Redesigning a nanobody against Streptomyces Cas2

The target is the CRISPR-associated endoribonuclease Cas2 from Streptomyces: MPYTYLVAYDIPDDDRRSDISDLLAAHGARVQYSVFEVTLPTKKDVQRLRGTLRRRMDRDEDQIRLYPLPAPVLNELVILGNRRLEERADYWIL

The starting nanobody, numbered sequentially like the target, is: QVQLVESGGGSVQAGGSLRLSCAASGVTSSILFMGWFRQAPGKQREFVAAINVRSGITYYADSVKGRFTITRDNAKNTMYLQMDSLKPEDTAVYYCNAYSRSLGGSAKDYWGQGTQVTVSS

Predicted starting complex, target first:
Amino acid sequence: MPYTYLVAYDIPDDDRRSDISDLLAAHGARVQYSVFEVTLPTKKDVQRLRGTLRRRMDRDEDQIRLYPLPAPVLNELVILGNRRLEERADYWIL
Amino acid sequence: QVQLVESGGGSVQAGGSLRLSCAASGVTSSILFMGWFRQAPGKQREFVAAINVRSGITYYADSVKGRFTITRDNAKNTMYLQMDSLKPEDTAVYYCNAYSRSLGGSAKDYWGQGTQVTVSS
């Protein structure tokens, strides 16, 4: 069973923010400006992603939140509105 | 719906190689992963390898990392598992898997019929 997370971040530095968003885009899709949904096949892959995020962020200036989205939660997801985010990595297509 | 058909299983001596194929049809943009699982007699099905369909990022179980390689031919909707340096503990039925999640919809797993891999010492 794959593991899906909602990842929200607040990163003031432009270079770190771009670096972290590119990393997250490799495993999922941007759903809001500073929010991604990422999906990984195993818990170890989640641990590796968390480790990489920790190494690339600034502990004092940045915050990253990872909220697990188990299947029951995903099945009840509601999306309101038709606004589409500009695609950067072509991983989120409506 | 998504249909998956495996091929390439067989018997081989330890240290040998096999290449599994998974032909997919009905694949949609909601498919996030394609991958392989295996099940040995009397054991639970376990993860082997996966590829993120859009990014091409690959993932491997620790027990196969460095020996197995997953690849995908997007044009043919076919996924491959190259298995090198095979060990008796790799003996199992190997299943092709696709995982879908549509926007605002249900998460779903699709499975192939399985192909037997036997590695003798």

All structures and binding effects described here come from computation, and none has been measured in an experiment.

The first candidate makes three replacements in the nanobody: L32M, Y59N and L103F. L32 in CDR1 only grazes target T39, while L103 in CDR3 rests against target I79 and W92. Y59 in CDR2 hydrogen-bonds to target H27 and lies against H27, L40, P41 and D45. The result is a much poorer predicted binder, with no reliable placement on Cas2. Losing the well-connected tyrosine is a plausible cause, though this candidate cannot separate the three effects.

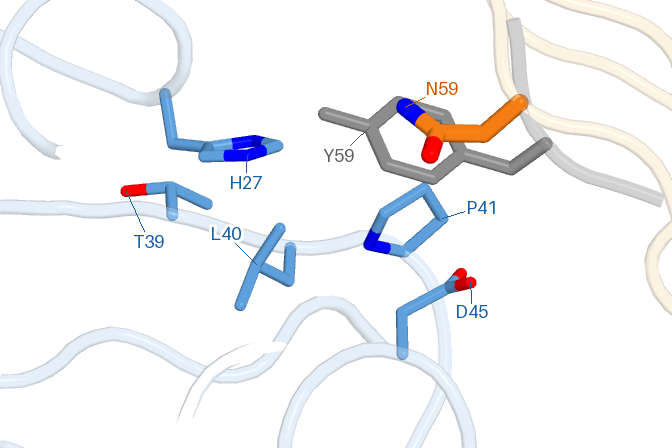
Y59N near target H27, L40, P41 and D45, with the old side chain in gray, the new one in orange and target residues in blue. The close-ups each come from a single predicted structure, whose polar contacts are dashed; the text counts only contacts that most of the models share.

Back on the starting design, S55E replaces a CDR2 serine that touches target A26 and hydrogen-bonds to its backbone. This candidate is a poorer predicted binder. The glutamate hardly reaches A26 and cannot donate a hydrogen bond as serine does, which probably explains the cost in this setting.

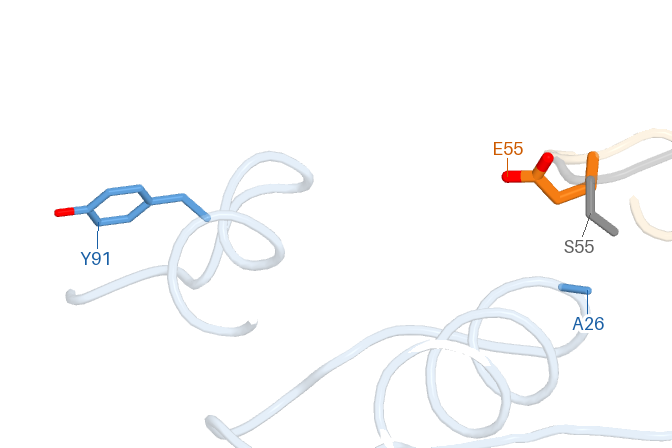
S55E beside target A26 and Y91.

Y59H puts a smaller ring in place of the tyrosine that sits among target H27, L40, P41 and D45. It makes the nanobody a poorer predicted binder. Histidine keeps P41 and D45, and hydrogen-bonds to the latter, but loses H27 and L40. The salt bridge from binder D62 to target R48 also goes, as does the packing of binder S55 against A26. Tyrosine's length seems necessary to span this patch.

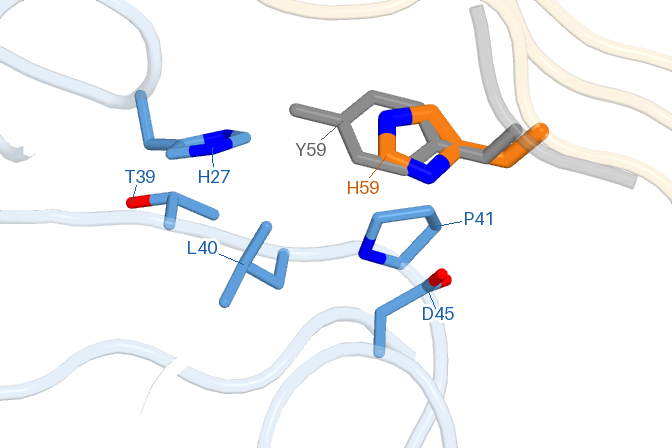
Y59H among target H27, L40, P41 and D45.

L32S swaps the CDR1 leucine that brushes target T39 for a small polar residue. As a predicted binder, the candidate is about level with the start, so the replacement is not kept. Serine makes no lasting contact. Elsewhere, binder D109 picks up target M1 and binder F33 loses target L40. The leucine apparently contributes little.

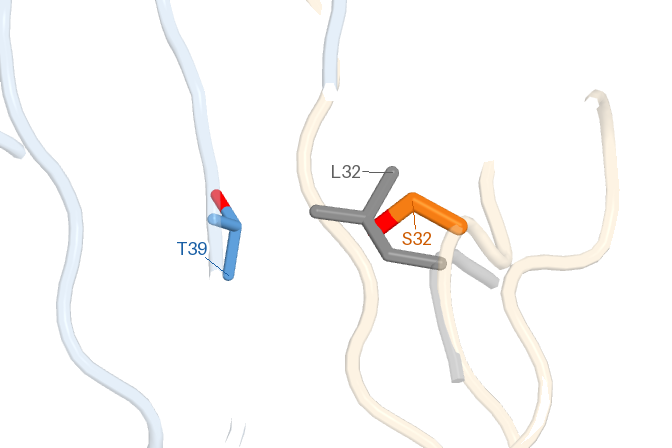
L32S next to target T39.

In CDR3, Y99 lies against target P2, and Y99E exchanges its ring for a negative charge. A much poorer predicted binder results, and no dependable binding arrangement emerges. Aromatic rings pair well with proline, and glutamate probably offers too little nonpolar surface to take over.

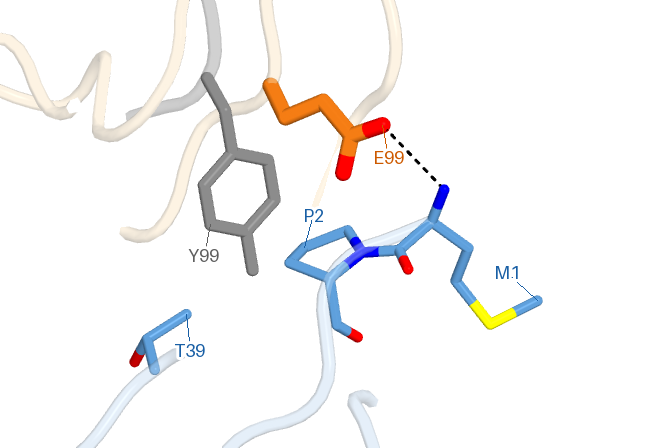
Y99E with target M1, P2 and T39.

Y99R puts a long, positively charged side chain at the same spot beside target P2. This too is a much poorer predicted binder that cannot be placed with confidence. Since both charges fare badly, the likely problem is the loss of the ring, or the presence of any charge against this surface.

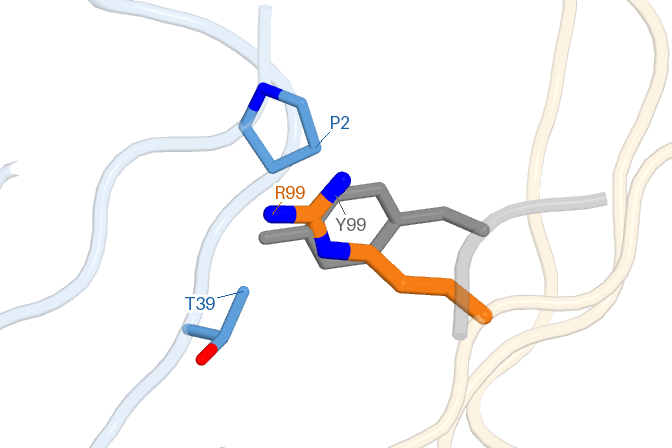
Y99R with target P2 and T39.

L103G removes the CDR3 side chain that leans on target I79 and W92. The candidate is neither a better nor a poorer predicted binder to any clear degree, and the leucine stays. Glycine retains only a faint contact with I79, which suggests that this hydrophobic contact adds little overall.

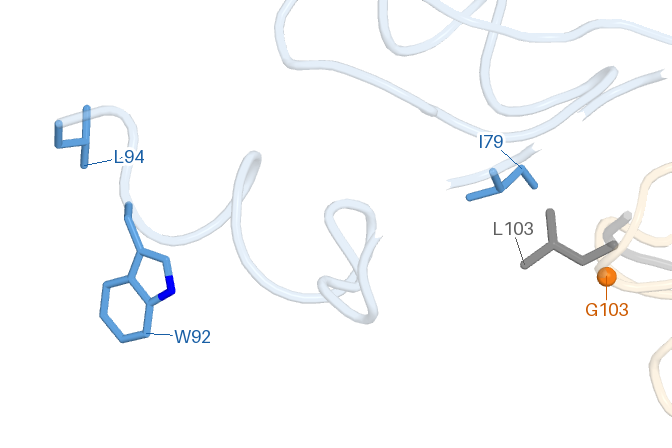
L103G near target I79, W92 and L94.

F33 in CDR1 covers target T39, L40 and P41, and F33N turns it into a small amide. That gives a poorer predicted binder. Asparagine just skims T39, and new contacts from binder F37 to target M1 and from binder Y99 to T39 do not make up the difference. This largely nonpolar stretch of the target seems to prefer a hydrophobic partner.

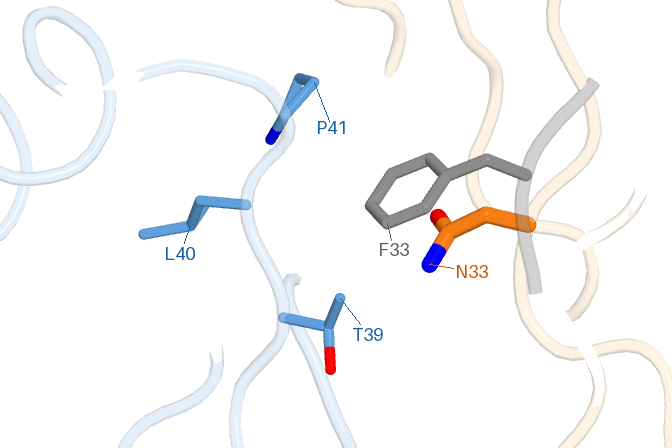
F33N facing target T39, L40 and P41.

The next candidate combines S55Y, Y99A and R101W. S55 bonds to the backbone of target A26, Y99 meets target P2, and R101 in CDR3 forms a salt bridge with target E37 while touching L74. Together they yield a much poorer predicted binder, whose position on the target is uncertain. Removing the ring at 99 and the charge at 101 could each hurt, but the blame cannot be divided.

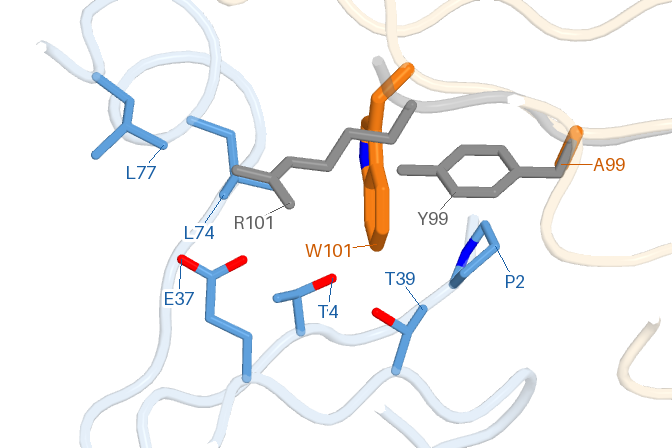
R101W and Y99A, with the variant laid onto the earlier design's pose, near target P2, E37, T39 and L74.

I57V shortens by one carbon a CDR2 side chain that touches target A26. The candidate is a better predicted binder and takes over from the start as the best design so far. Valine still touches A26, so the contacts do not explain the gain.

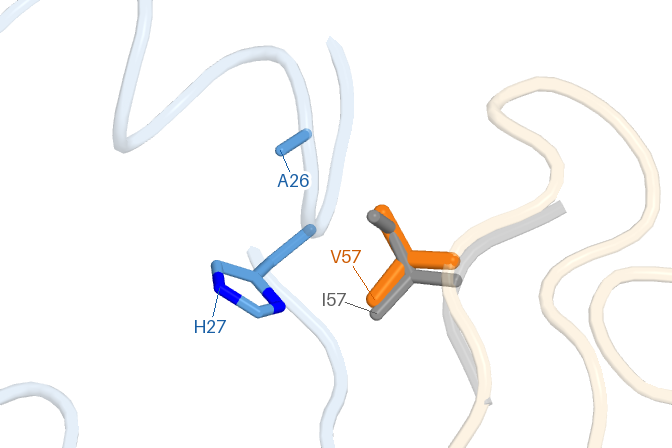
I57V beside target A26 and H27.

With V57 in place, D109E lengthens a CDR3 aspartate that has no stable contact with Cas2. It is a comparable predicted binder, and the replacement is left behind. Glutamate reaches target M1, and the backbone of binder A107 gains a hydrogen bond to target N75. A contact with the end of a chain, which is often mobile, may be worth little.

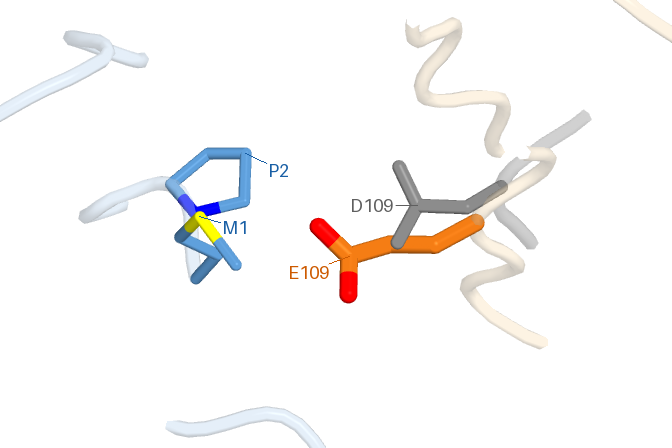
D109E near target M1 and P2.

F33I trades the ring over target T39, L40 and P41 for a branched hydrophobic side chain. This produces a better predicted binder, and I33 joins V57 in the best design so far. Isoleucine itself touches only T39, but binder R54 now meets target A29, binder Y99 reaches T39, and the backbone of binder A107 bonds to target N75. Read alongside F33N, this suggests that a smaller residue lets the surrounding loops settle, provided it stays nonpolar.

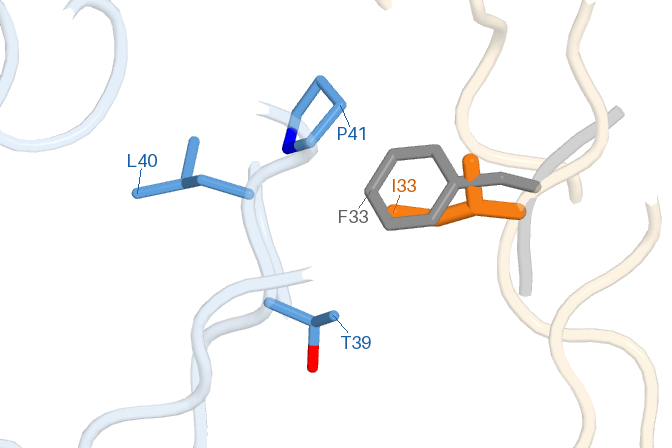
F33I facing target T39, L40 and P41.

R54 in CDR2 now touches target A29, hydrogen-bonds to the backbone of G28 and forms a salt bridge with E86. R54K keeps its charge on a shorter side chain. The candidate is about as good a predicted binder as the best design so far, which stays unchanged. Lysine holds none of those contacts steadily, so the arginine's interactions probably add less than their appearance suggests.

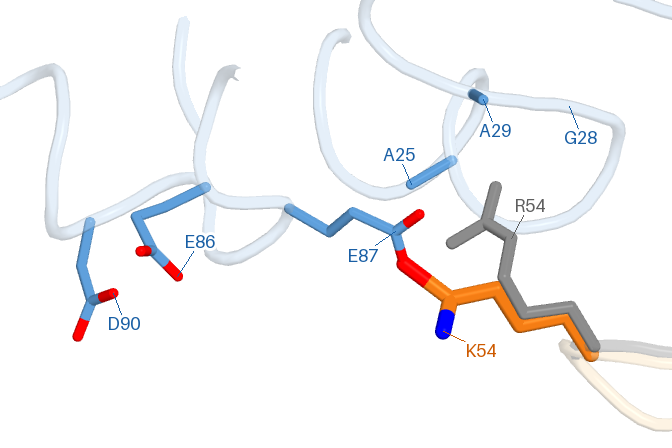
R54K with target G28, A29 and E86.

L32F, Y99F and R101D come next, as a set. Beforehand, L32 grazes target T39, Y99 lies on target P2 and T39, and R101 pairs with target E37 and touches L74. The combination is a much poorer predicted binder. F32 contacts target G28 and T39, and F99 keeps the tyrosine's partners, but D101 only brushes target A29. The nanobody shifts, gaining hydrogen bonds from its N52 to the target A26 backbone and from its S102 to E37, while losing those from its R54 to G28 and its A107 to target N75. Reversing the charge next to E37 is the likeliest cause, although it is not tested alone.

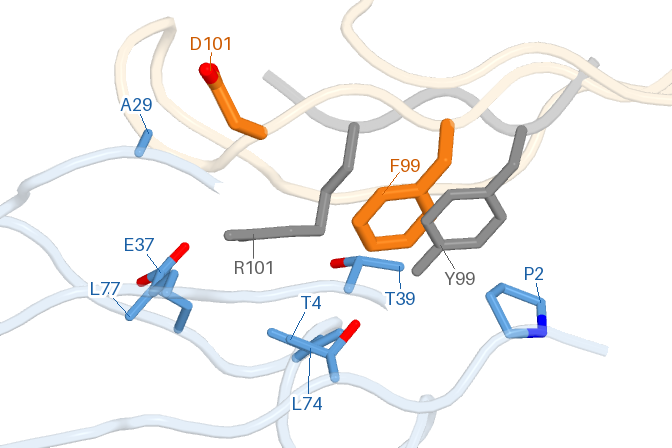
Y99F and R101D among target P2, A29, E37, T39 and L74.

Another candidate brings together S30N, R54F and S55E. S30 in CDR1 has no regular partner, R54 engages target G28, A29 and E86, and S55 bonds to the backbone of target A26. The outcome is a better predicted binder, and all three replacements carry forward. N30 makes no steady contact, F54 lies along target H27, G28 and A29, and E55 rests on A26. As the nanobody shifts, its I33 moves from target T39 to P41 and its N52 bonds to the A26 backbone.

S55E is unfavorable alone in the starting design, so its surroundings appear to matter. Perhaps the new ring supplies broad packing while N52 takes over the serine's hydrogen-bonding role, but no single replacement can be credited.

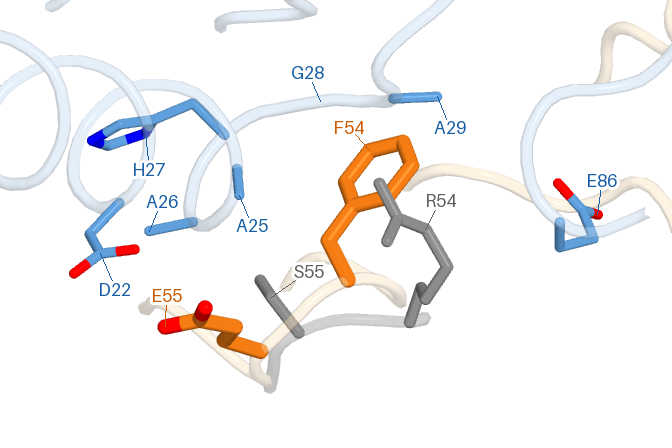
R54F and S55E along target A26, H27, G28 and A29.

On this new background, N52M, L103I and A107H alter CDR2 and CDR3. N52 bonds to the backbone of target A26, L103 touches target I79, and A107 bonds through its own backbone to target N75. This candidate is a much poorer predicted binder. M52 merely skims target H27 and T39, I103 has no steady partner, and H107 contacts target M1 and A71 and bonds to N75. The nanobody moves, so that its I33 leaves target P41 for P2 and T39 and its F54 loses target H27 and G28. Disturbed CDR2 packing may be the cost, whether methionine or one of the other replacements causes it.

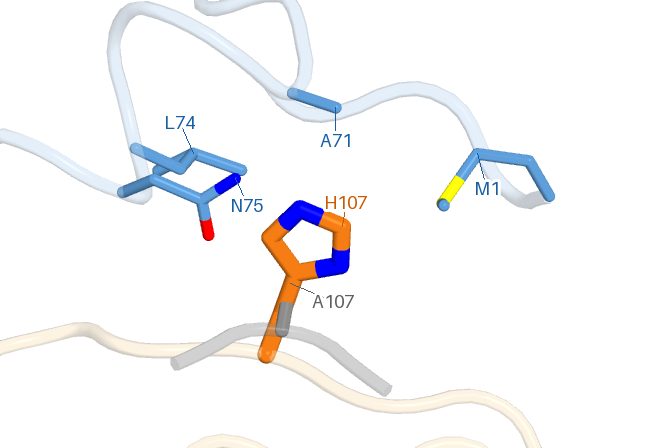
A107H near target M1, A71, L74 and N75.

S100T adds a methyl group to a CDR3 serine with no consistent target contact. It leaves the nanobody a similar predicted binder and is not adopted. Threonine finds no partner either. Binder L103 loses target I79, another hint that this contact is dispensable.

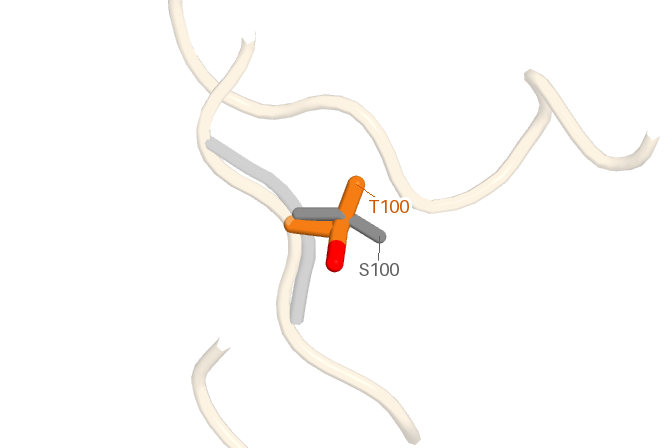
S100T, with no target residue close enough to be drawn.

Y59N now appears by itself, replacing the tyrosine that bonds to target H27 and lies against H27, L40, P41 and D45. Compared with the best design so far, it is a much poorer predicted binder. Like histidine, asparagine keeps P41 and bonds to D45 but gives up H27 and L40, and binder D62 again loses its salt bridge to target R48. New contacts from binder I33 to target T39 and binder V57 to H27 do not compensate. Both replacements point to a need for tyrosine's full reach.

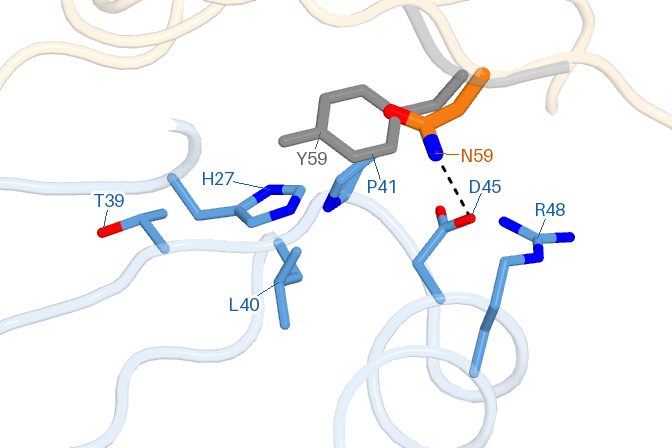
Y59N among target H27, L40, P41, D45 and R48.

The best design overall carries S30N, F33I, R54F, S55E and I57V. It is a much better predicted binder than the start, with a confidently modelled interface.

Its sequence is: QVQLVESGGGSVQAGGSLRLSCAASGVTSNILIMGWFRQAPGKQREFVAAINVFEGVTYYADSVKGRFTITRDNAKNTMYLQMDSLKPEDTAVYYCNAYSRSLGGSAKDYWGQGTQVTVSS

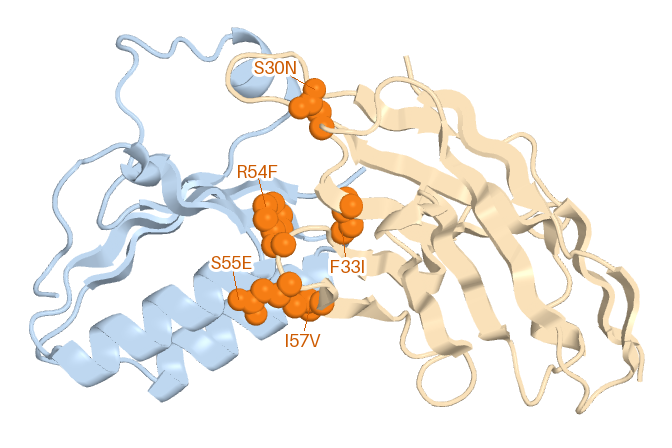
The whole final complex, with the target in pale blue, the binder in pale orange and the side chains that differ from the start as orange spheres.

Against this target, the predictions favor a binder that covers two stretches of Cas2, A26 to A29 and T39 to P41, with mostly nonpolar and aromatic side chains. Tyrosine at binder position 59 links them, and shorter polar residues there are costly. Position 33 does best with a compact hydrophobic residue, which joins binder F47 and A50 around target P41, and valine is preferred to isoleucine at 57. Binder F54 and E55 are favored as part of a set with N30, in an arrangement where N52 bonds to the target backbone.

The predictions also favor keeping the aromatic ring at binder position 99 against target P2, and avoiding either charge there. The salt bridges from binder R101 to target E37 and from framework D62 to target K44 and R48 look worth preserving, as does binder N52, though none of these residues is replaced alone. The single replacements at binder positions 32, 100, 103 and 109 make little difference. Extra contacts at such positions appear to count for less than a close fit around target H27, P41 and P2.